Engineer: How does a nanobody grip a surface rich in methionine and other greasy side chains, with polar groups scattered among them? The target is a DUF3617 family protein from Sedimenticola.

Target sequence: MLYHLTLTTILLLLSVASHAEGIKLTPGKWQIEVTSSMSMMPQPIIKKLEECITADQLSPAELMKDTGSCKVSDINSSGNKLSWKMICKHHGGEMAGSGQFTSQGSQMNGQMEMAMDLSGQKLTILNKWSGKRMGPCN

Starting nanobody: QVQLQESGGGLVQPGGSLRLSCAASGSIFDYQMLGWYRQPPGKQREWVATIMDGGVTMYADSVKGRFAISRDNAKNTVYLQMNDLKPEDTAVYYCNALNPFRSSWGQGTQVTVSS

The predicted pose of the binder on its target:
């Protein structure tokens, strides 16, 4: 995966509201592990990646801006935690979900749960992120 | 986000077969769901088939047993094998790549099944 694409995904969840709706991140080189579970799969899939994150803030609005017809709601920022809900129109059905991120300096954790209905066939997806900062970007 | 380009559409007789290809401009590794959708004349775009991470597939009832979705990650390509085509399969077919943060669509390829 291209590191710019992954960074853009993280940055695209930046706040629909004020900067108080975002959570601070320390810029730098990060190792990120994504664990993906889907209701029809027997085992989760684990992907590891390394990213140079240049932004110092993460919000749901920025992370979701490239997903098309999504509405982000219930955005809450409290201390080092950020949570939200979203509903996205997707041809053939709706996706509905919620997400949360926590940042503690050189570490971050997050998850996003989504449900899809594909012509009456239901699918649930859970993504969990765990990241730690390794140092400055090269 | 990837750029997607469909190919392989065309005019075919009922009962015939076509294989659609969807080439991605970059890695599809970060996309959890790859799919095909279609828009019949005068109708809304509708879901056809999905292939997920791990290889699990799902199909709309109208195409089960006739269509097969597959992927080749090394070639960054998604395929739709369409067999036993019927006039109601006439549509513009679109490829989609989806994860929780991003959705990419191709430009579409026309499939016409004419008796």

Analyst: It has to fit flexible, nonpolar side chains while giving any buried polar group a partner. The structures and binding effects here all come from evaluating computer models, not from measurement. Numbering is sequential along each chain, not by an antibody scheme.

Engineer: Does S27I+D30G+M58E make a better or a worse binder?

Analyst: A far worse one, as predicted, with no reliable placement on the target. In CDR1, S27 has no steady contact and D30 touches target M1. In CDR2, M58 lies against target M40, L118 and Q121. A charge may suit that largely greasy patch poorly, but the three effects can't be separated.

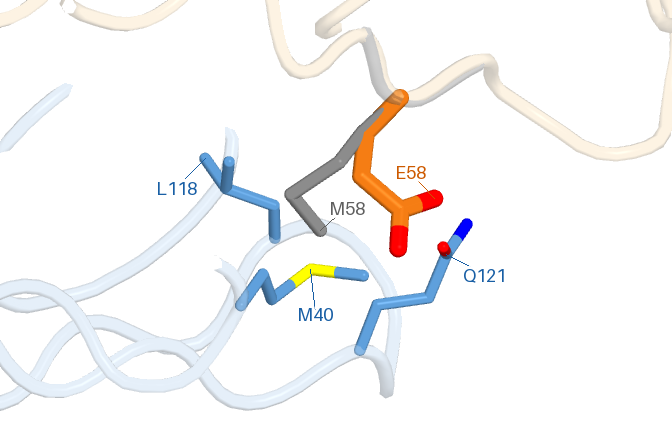
M58E overlaid on the earlier pose near target M40, L118 and Q121, with the old side chain gray, the new one orange and target residues blue. Throughout, dashed lines are the polar contacts of just the one model drawn; the text follows the consensus of the predictions, so the two can differ.

Engineer: Does M52L make the binder less effective?

Analyst: No, it is predicted to be more effective. This CDR2 position keeps target M38 and L123 and adds M41, although binder M58 loses target Q121 and binder L98 loses target H90. Branched, less flexible leucine plausibly fits better among the methionines. This becomes the working design.

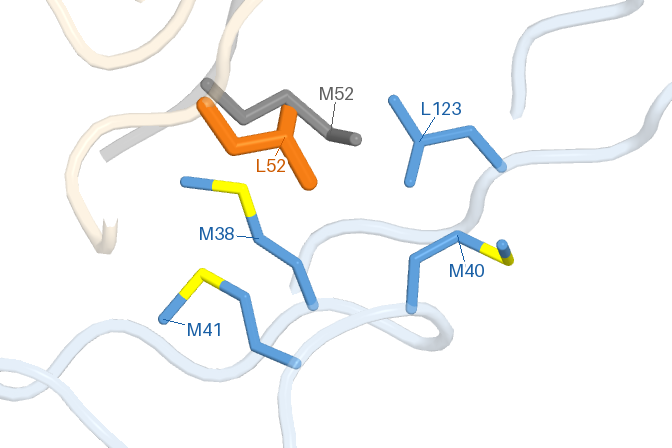
M52L with target M38, M40, M41 and L123.

Engineer: Can V56Q+M58I+L98Y out-bind the working design?

Analyst: No, it roughly ties in the prediction and isn't kept. Q56 in CDR2 touches target M40 and M41, as valine does. I58 loses target L118, while Y98 in CDR3 adds target H90 to M95. Gains and losses may cancel.

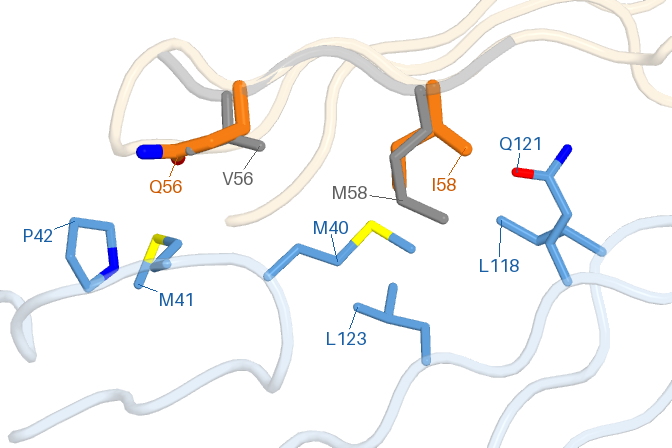
M58I and V56Q with target M40, M41, L118 and Q121.

Engineer: Does F29L+Y31G+F101Y bind more tightly?

Analyst: No, far less tightly by prediction, and its position is uncertain. In the working design, F29 rests on target K47 and hydrogen-bonds to it through the backbone, Y31 grazes K47, and F101 in CDR3 meets target L63, M64, M112 and W129. Removing two CDR1 rings or adding a hydroxyl in greasy surroundings could each be responsible.

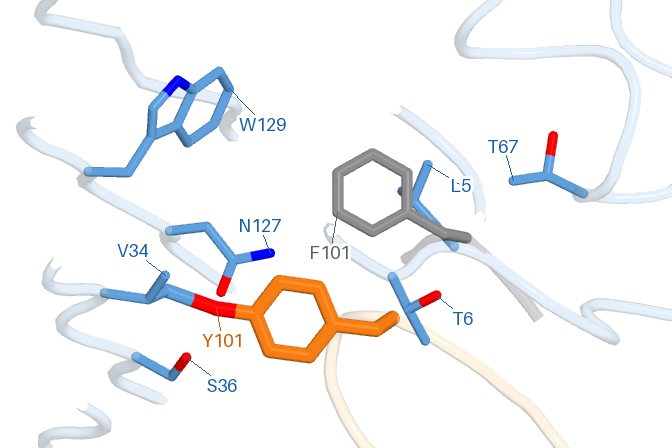
F101Y with target V34, S36, T67, N127 and W129.

Engineer: Would M33L+V56Q+L98Y change the binding?

Analyst: Yes, it is expected to be stronger, and all three carry forward. L33 in CDR1 keeps target M116 and L123 and adds M38 and I125. Y98 adds target M116 to M95, and Q56 keeps valine's contacts. Fuller nonpolar packing is a likely reason, though no substitution is isolated.

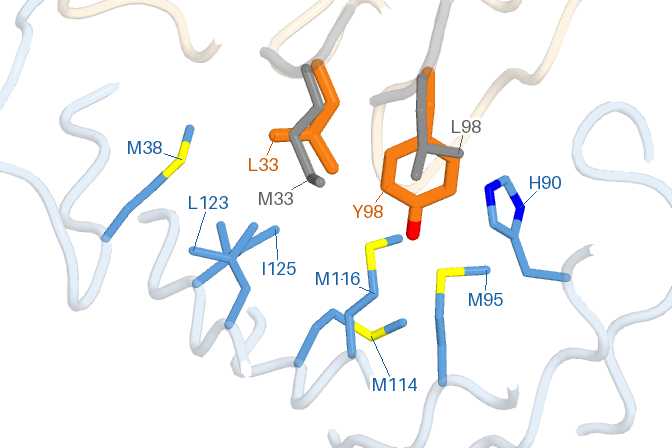
M33L and L98Y with target M38, M95, M116, L123 and I125.

Engineer: If we make F29L+L52F+S103V, do we lose affinity?

Analyst: Yes, predicted affinity falls. L29 keeps the backbone bond to target K47 but loses the ring's packing against K47 and L49. F52 gains target M40 as binder Q56 loses it, and V103 in CDR3 keeps serine's contacts. The lost ring is a reasonable suspect, though unproven.

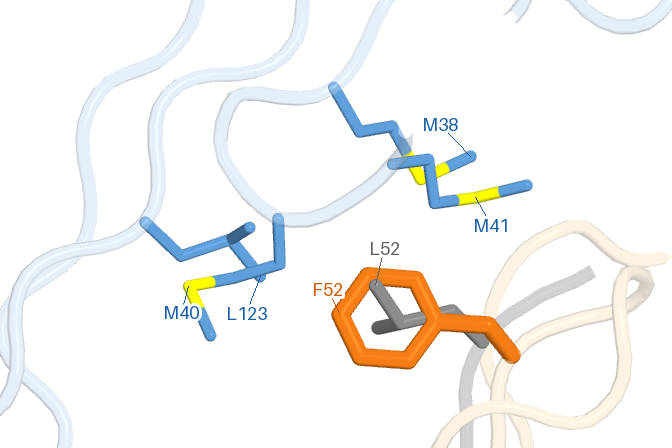
L52F with target M38, M40, M41 and L123.

Engineer: Is the binder better or worse with Q32N+Q56V+Y98L?

Analyst: Worse, in the models. N32 in CDR1 keeps glutamine's hydrogen bonds to target S36 and N127. V56 has unchanged partners, L98 adds target H90, and binder L33 loses target M38. These small shifts don't clearly explain the decline.

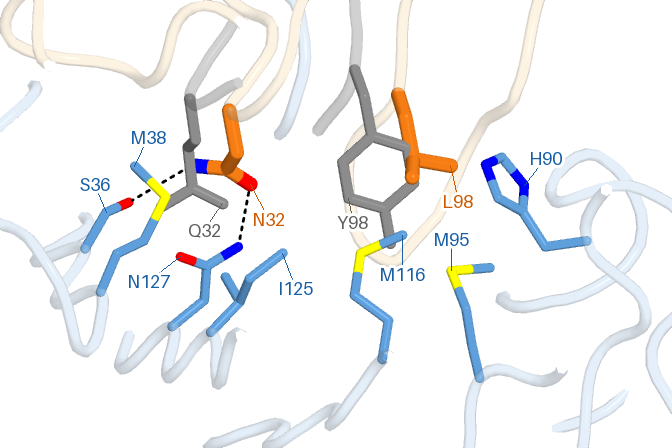
Q32N and Y98L with target S36, H90, M95, M116 and N127.

Engineer: Does S103G make it less effective?

Analyst: Yes, it is predicted to be less effective. Glycine keeps the backbone hydrogen bond with target D66 but loses contact with T67. Binder Y98 also loses target M116, and binder F101 loses target M112. Removing the side chain may loosen CDR3 as a whole.

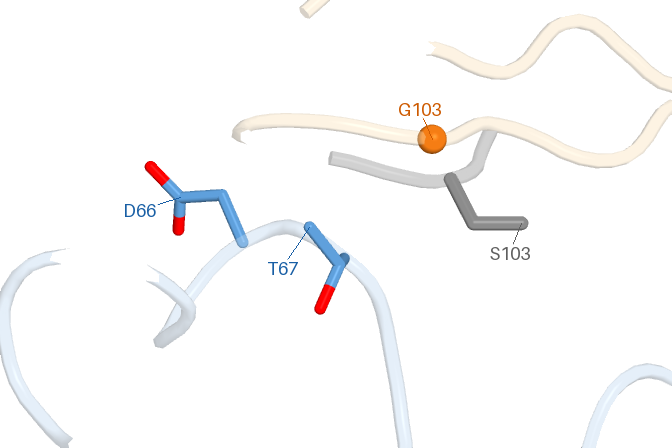
S103G with target D66 and T67.

Engineer: Can S103N beat the working design?

Analyst: No, it is a computed tie, so serine stays. Asparagine loses the backbone bond with target D66 but still rests on T67. Together with the glycine result, that suggests having a side chain here matters more than that bond.

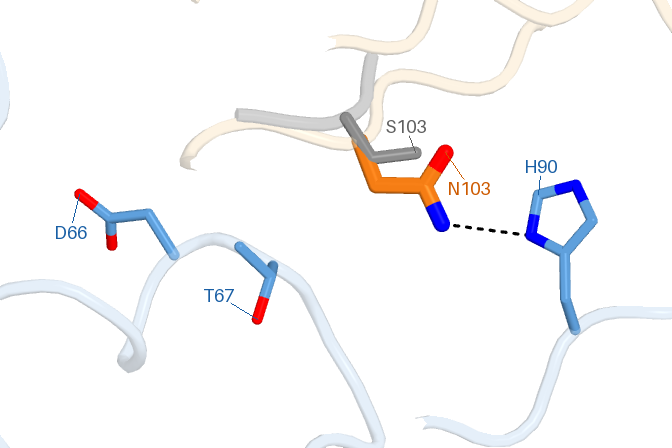
S103N with target D66, T67 and H90.

Engineer: Does Q32N+F101T+S103N bind more tightly?

Analyst: Yes, more tightly as modelled, making it the working design. N32 keeps both hydrogen bonds and adds target I125, which binder Y98 also reaches. N103 bonds to the backbones of target D66 and T67. T101 keeps target M112 but gives up L63 and W129, so a ring there appears dispensable. The smaller residues may let the loops settle differently, but the credit belongs to the combination.

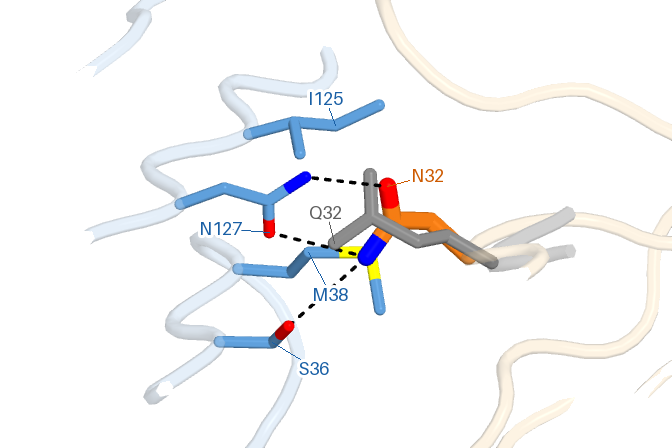
Q32N with target S36, M38, I125 and N127.

Engineer: Would M58I alone make any difference?

Analyst: Yes, predicted binding is much weaker. Methionine spans target M40, L118 and Q121, while isoleucine touches only M40, so reach seems to matter. The earlier tie containing M58I may reflect compensation by its companions or the different background.

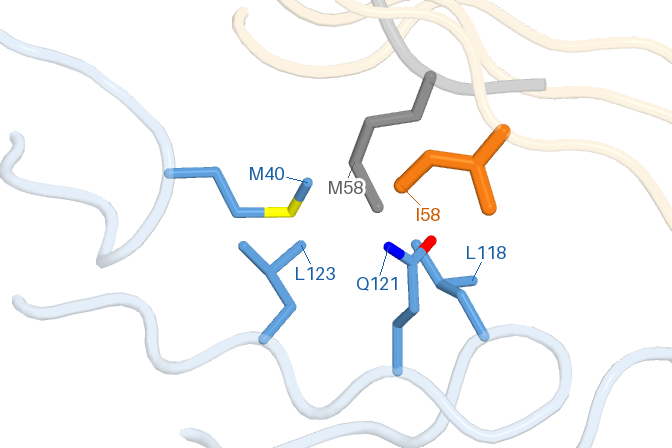
M58I with target M40, L118, Q121 and L123.

Engineer: Do we lose affinity with N32Y+L33R+Y98L?

Analyst: Yes, a great deal by prediction, and no dependable complex emerges. Tyrosine replaces the small amide bonded to target S36 and N127, arginine brings charge to a position facing target M116, L123 and I125, and leucine replaces the ring on target M95 and I125. Crowding or buried charge could explain it.

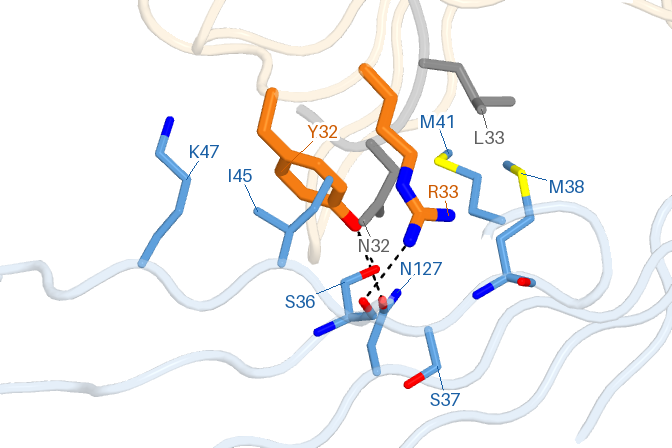
L33R and N32Y with target S36, M38, K47 and N127.

Engineer: Does T50L+Y59R+Y98L give a better or a worse binder?

Analyst: A much worse one, computationally, with no trustworthy binding arrangement. In the working design's CDR2, T50 only brushes target L118, and Y59 bonds to target Q121 through its backbone. Arginine could in principle keep that bond, and the ring at 98 goes too, so the cause is unresolved.

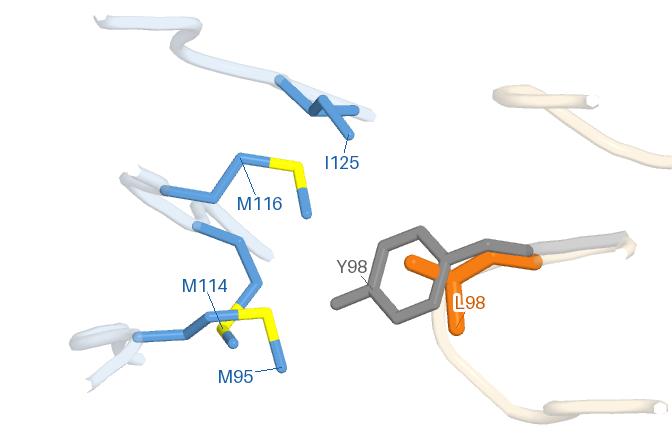
Y98L overlaid on the earlier pose near target M95, M114, M116 and I125.

Engineer: Is the binder less effective with F29I+Y59P+P100E?

Analyst: Yes, far less in the prediction, and it can't be placed with confidence. Isoleucine removes the ring on target K47 and L49, and proline at 59 lacks a backbone NH and may disturb the bond to target Q121. Glutamate brings charge where CDR3's P100 meets target M112, M114 and I125. Any of these could hurt.

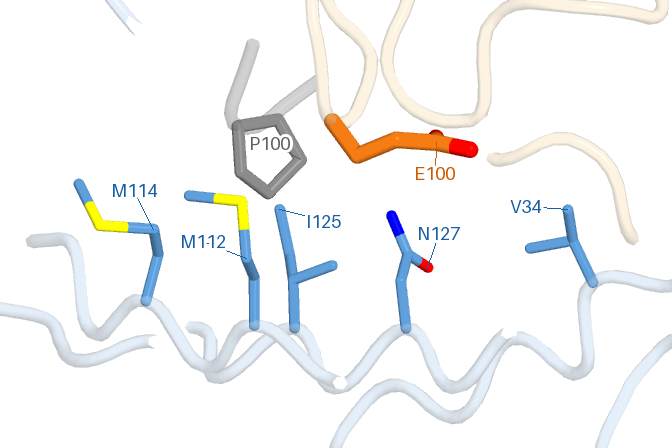
P100E overlaid on the earlier pose near target M112, M114, I125 and N127.

Engineer: Can Y98F out-bind the working design?

Analyst: No, they are predicted to be about level, and tyrosine stays. Phenylalanine keeps target M95 and I125 and adds M114. The hydroxyl appears to contribute little among these nonpolar neighbors.

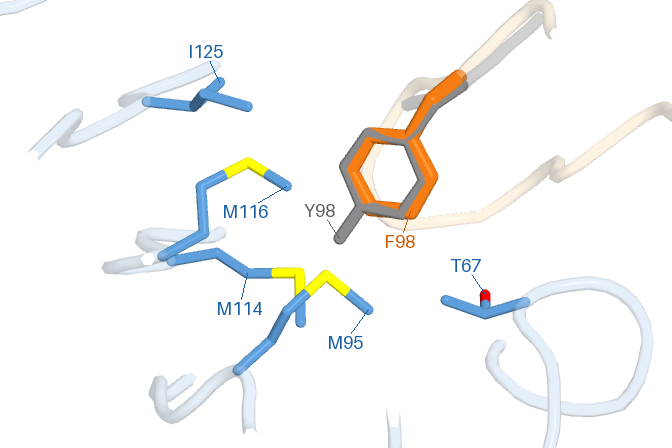
Y98F with target M95, M114, M116 and I125.

Engineer: Does L52P+Y98F+T101P hold the target more tightly?

Analyst: No, the modelled hold is far looser. P52 loses target L123, and binder N32 loses target I125, although F98 gains target M116, P101 gains target T67, and new hydrogen bonds appear elsewhere. Since Y98F alone is neutral, suspicion falls on the prolines, which may distort their loops.

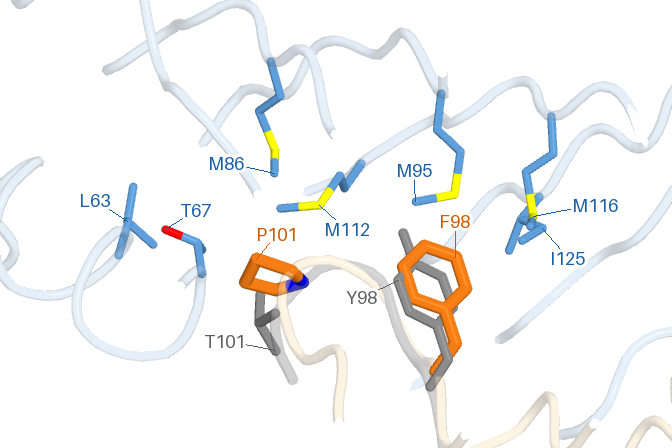
T101P and Y98F with target T67, M95, M112, M116 and I125.

Engineer: Would L52Y+Q56F+T101A bind any differently?

Analyst: Yes, much more weakly by prediction, with no convincing fit. L52 sits among target M38, M41 and L123, and Q56 also touches M41, so two rings may overcrowd that patch. Alanine also trims the side chain meeting target M112, and its share is unknown.

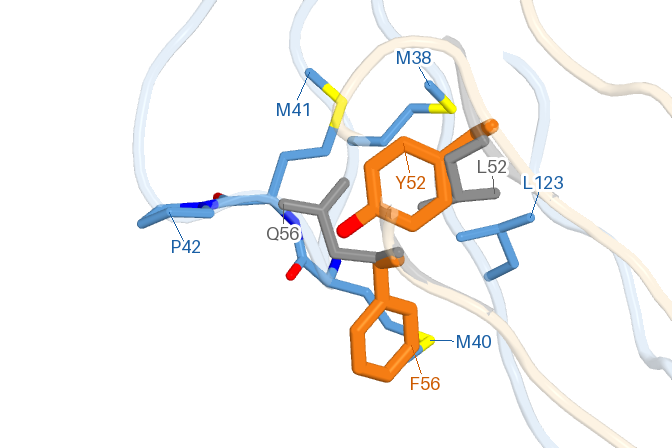
L52Y and Q56F overlaid on the earlier pose near target M38, M40, M41 and L123.

Engineer: If we make M58L+Y59S+P100I, do we lose affinity?

Analyst: Yes, predicted affinity drops sharply. L58 keeps only target M40, S59 loses the bond to target Q121, and binder F29 and D30 lose target L49. I100 adds target E113 and N127, evidently without making up the loss. The shortened reach at 58 echoes M58I, though it isn't isolated here.

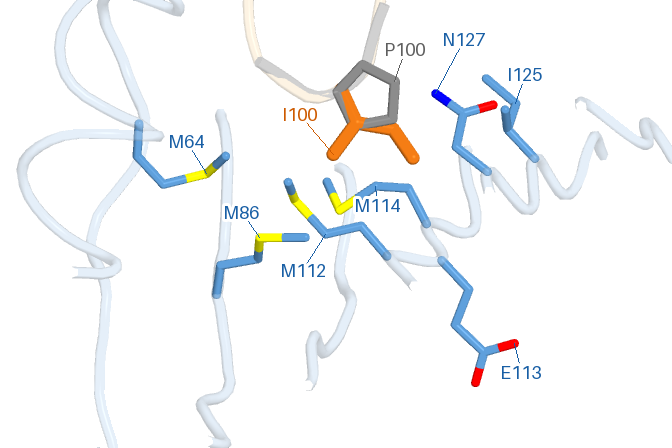
P100I with target M112, E113, M114, I125 and N127.

Engineer: Which design comes out best overall?

Analyst: The one carrying Q32N+M33L+M52L+V56Q+L98Y+F101T+S103N. It is predicted to bind far better than the start, with a confidently modelled interface.

Its sequence: QVQLQESGGGLVQPGGSLRLSCAASGSIFDYNLLGWYRQPPGKQREWVATILDGGQTMYADSVKGRFAISRDNAKNTVYLQMNDLKPEDTAVYYCNAYNPTRNSWGQGTQVTVSS

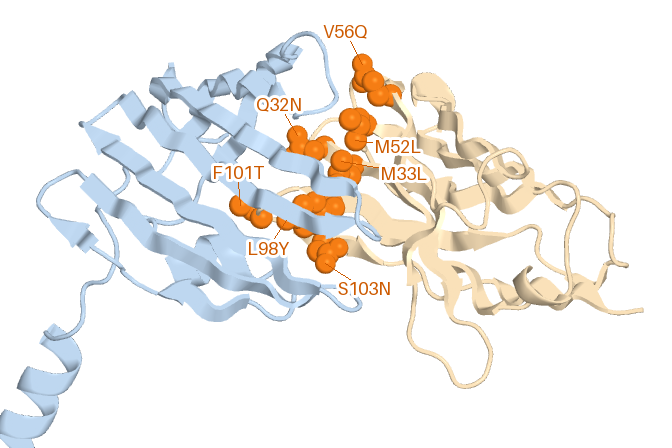
The whole final complex, with the target pale blue, the binder pale orange and side chains that differ from the start as orange spheres.

Engineer: So what does this target want from a binder?

Analyst: The predictions favor well-fitted nonpolar side chains on its methionine-rich strands and loops. That means leucines at binder 33 and 52 around target L123, a long methionine at 58 spanning target M40, L118 and Q121, and tyrosine or phenylalanine at 98 against target M95 and I125. The best design also keeps F29 on target K47 and L49, and P100 on target M112 and M114. Its framework residues Y37, R45 and W105 meet target H91, and W47 meets target L118.

They also favor polar groups with partners: an amide at binder 32 for target S36 and N127, binder D53 salt-bridged to target K47, the backbone of binder Y59 bonded to target Q121, and serine or asparagine at 103 beside target D66 and T67.

The clearest things to avoid are isoleucine at 58 and glycine at 103, each predicted to weaken binding on its own. Charges facing the greasy patches, rings at 52, new prolines and loss of the F29 ring also look unfavorable, though that evidence comes only from combined substitutions.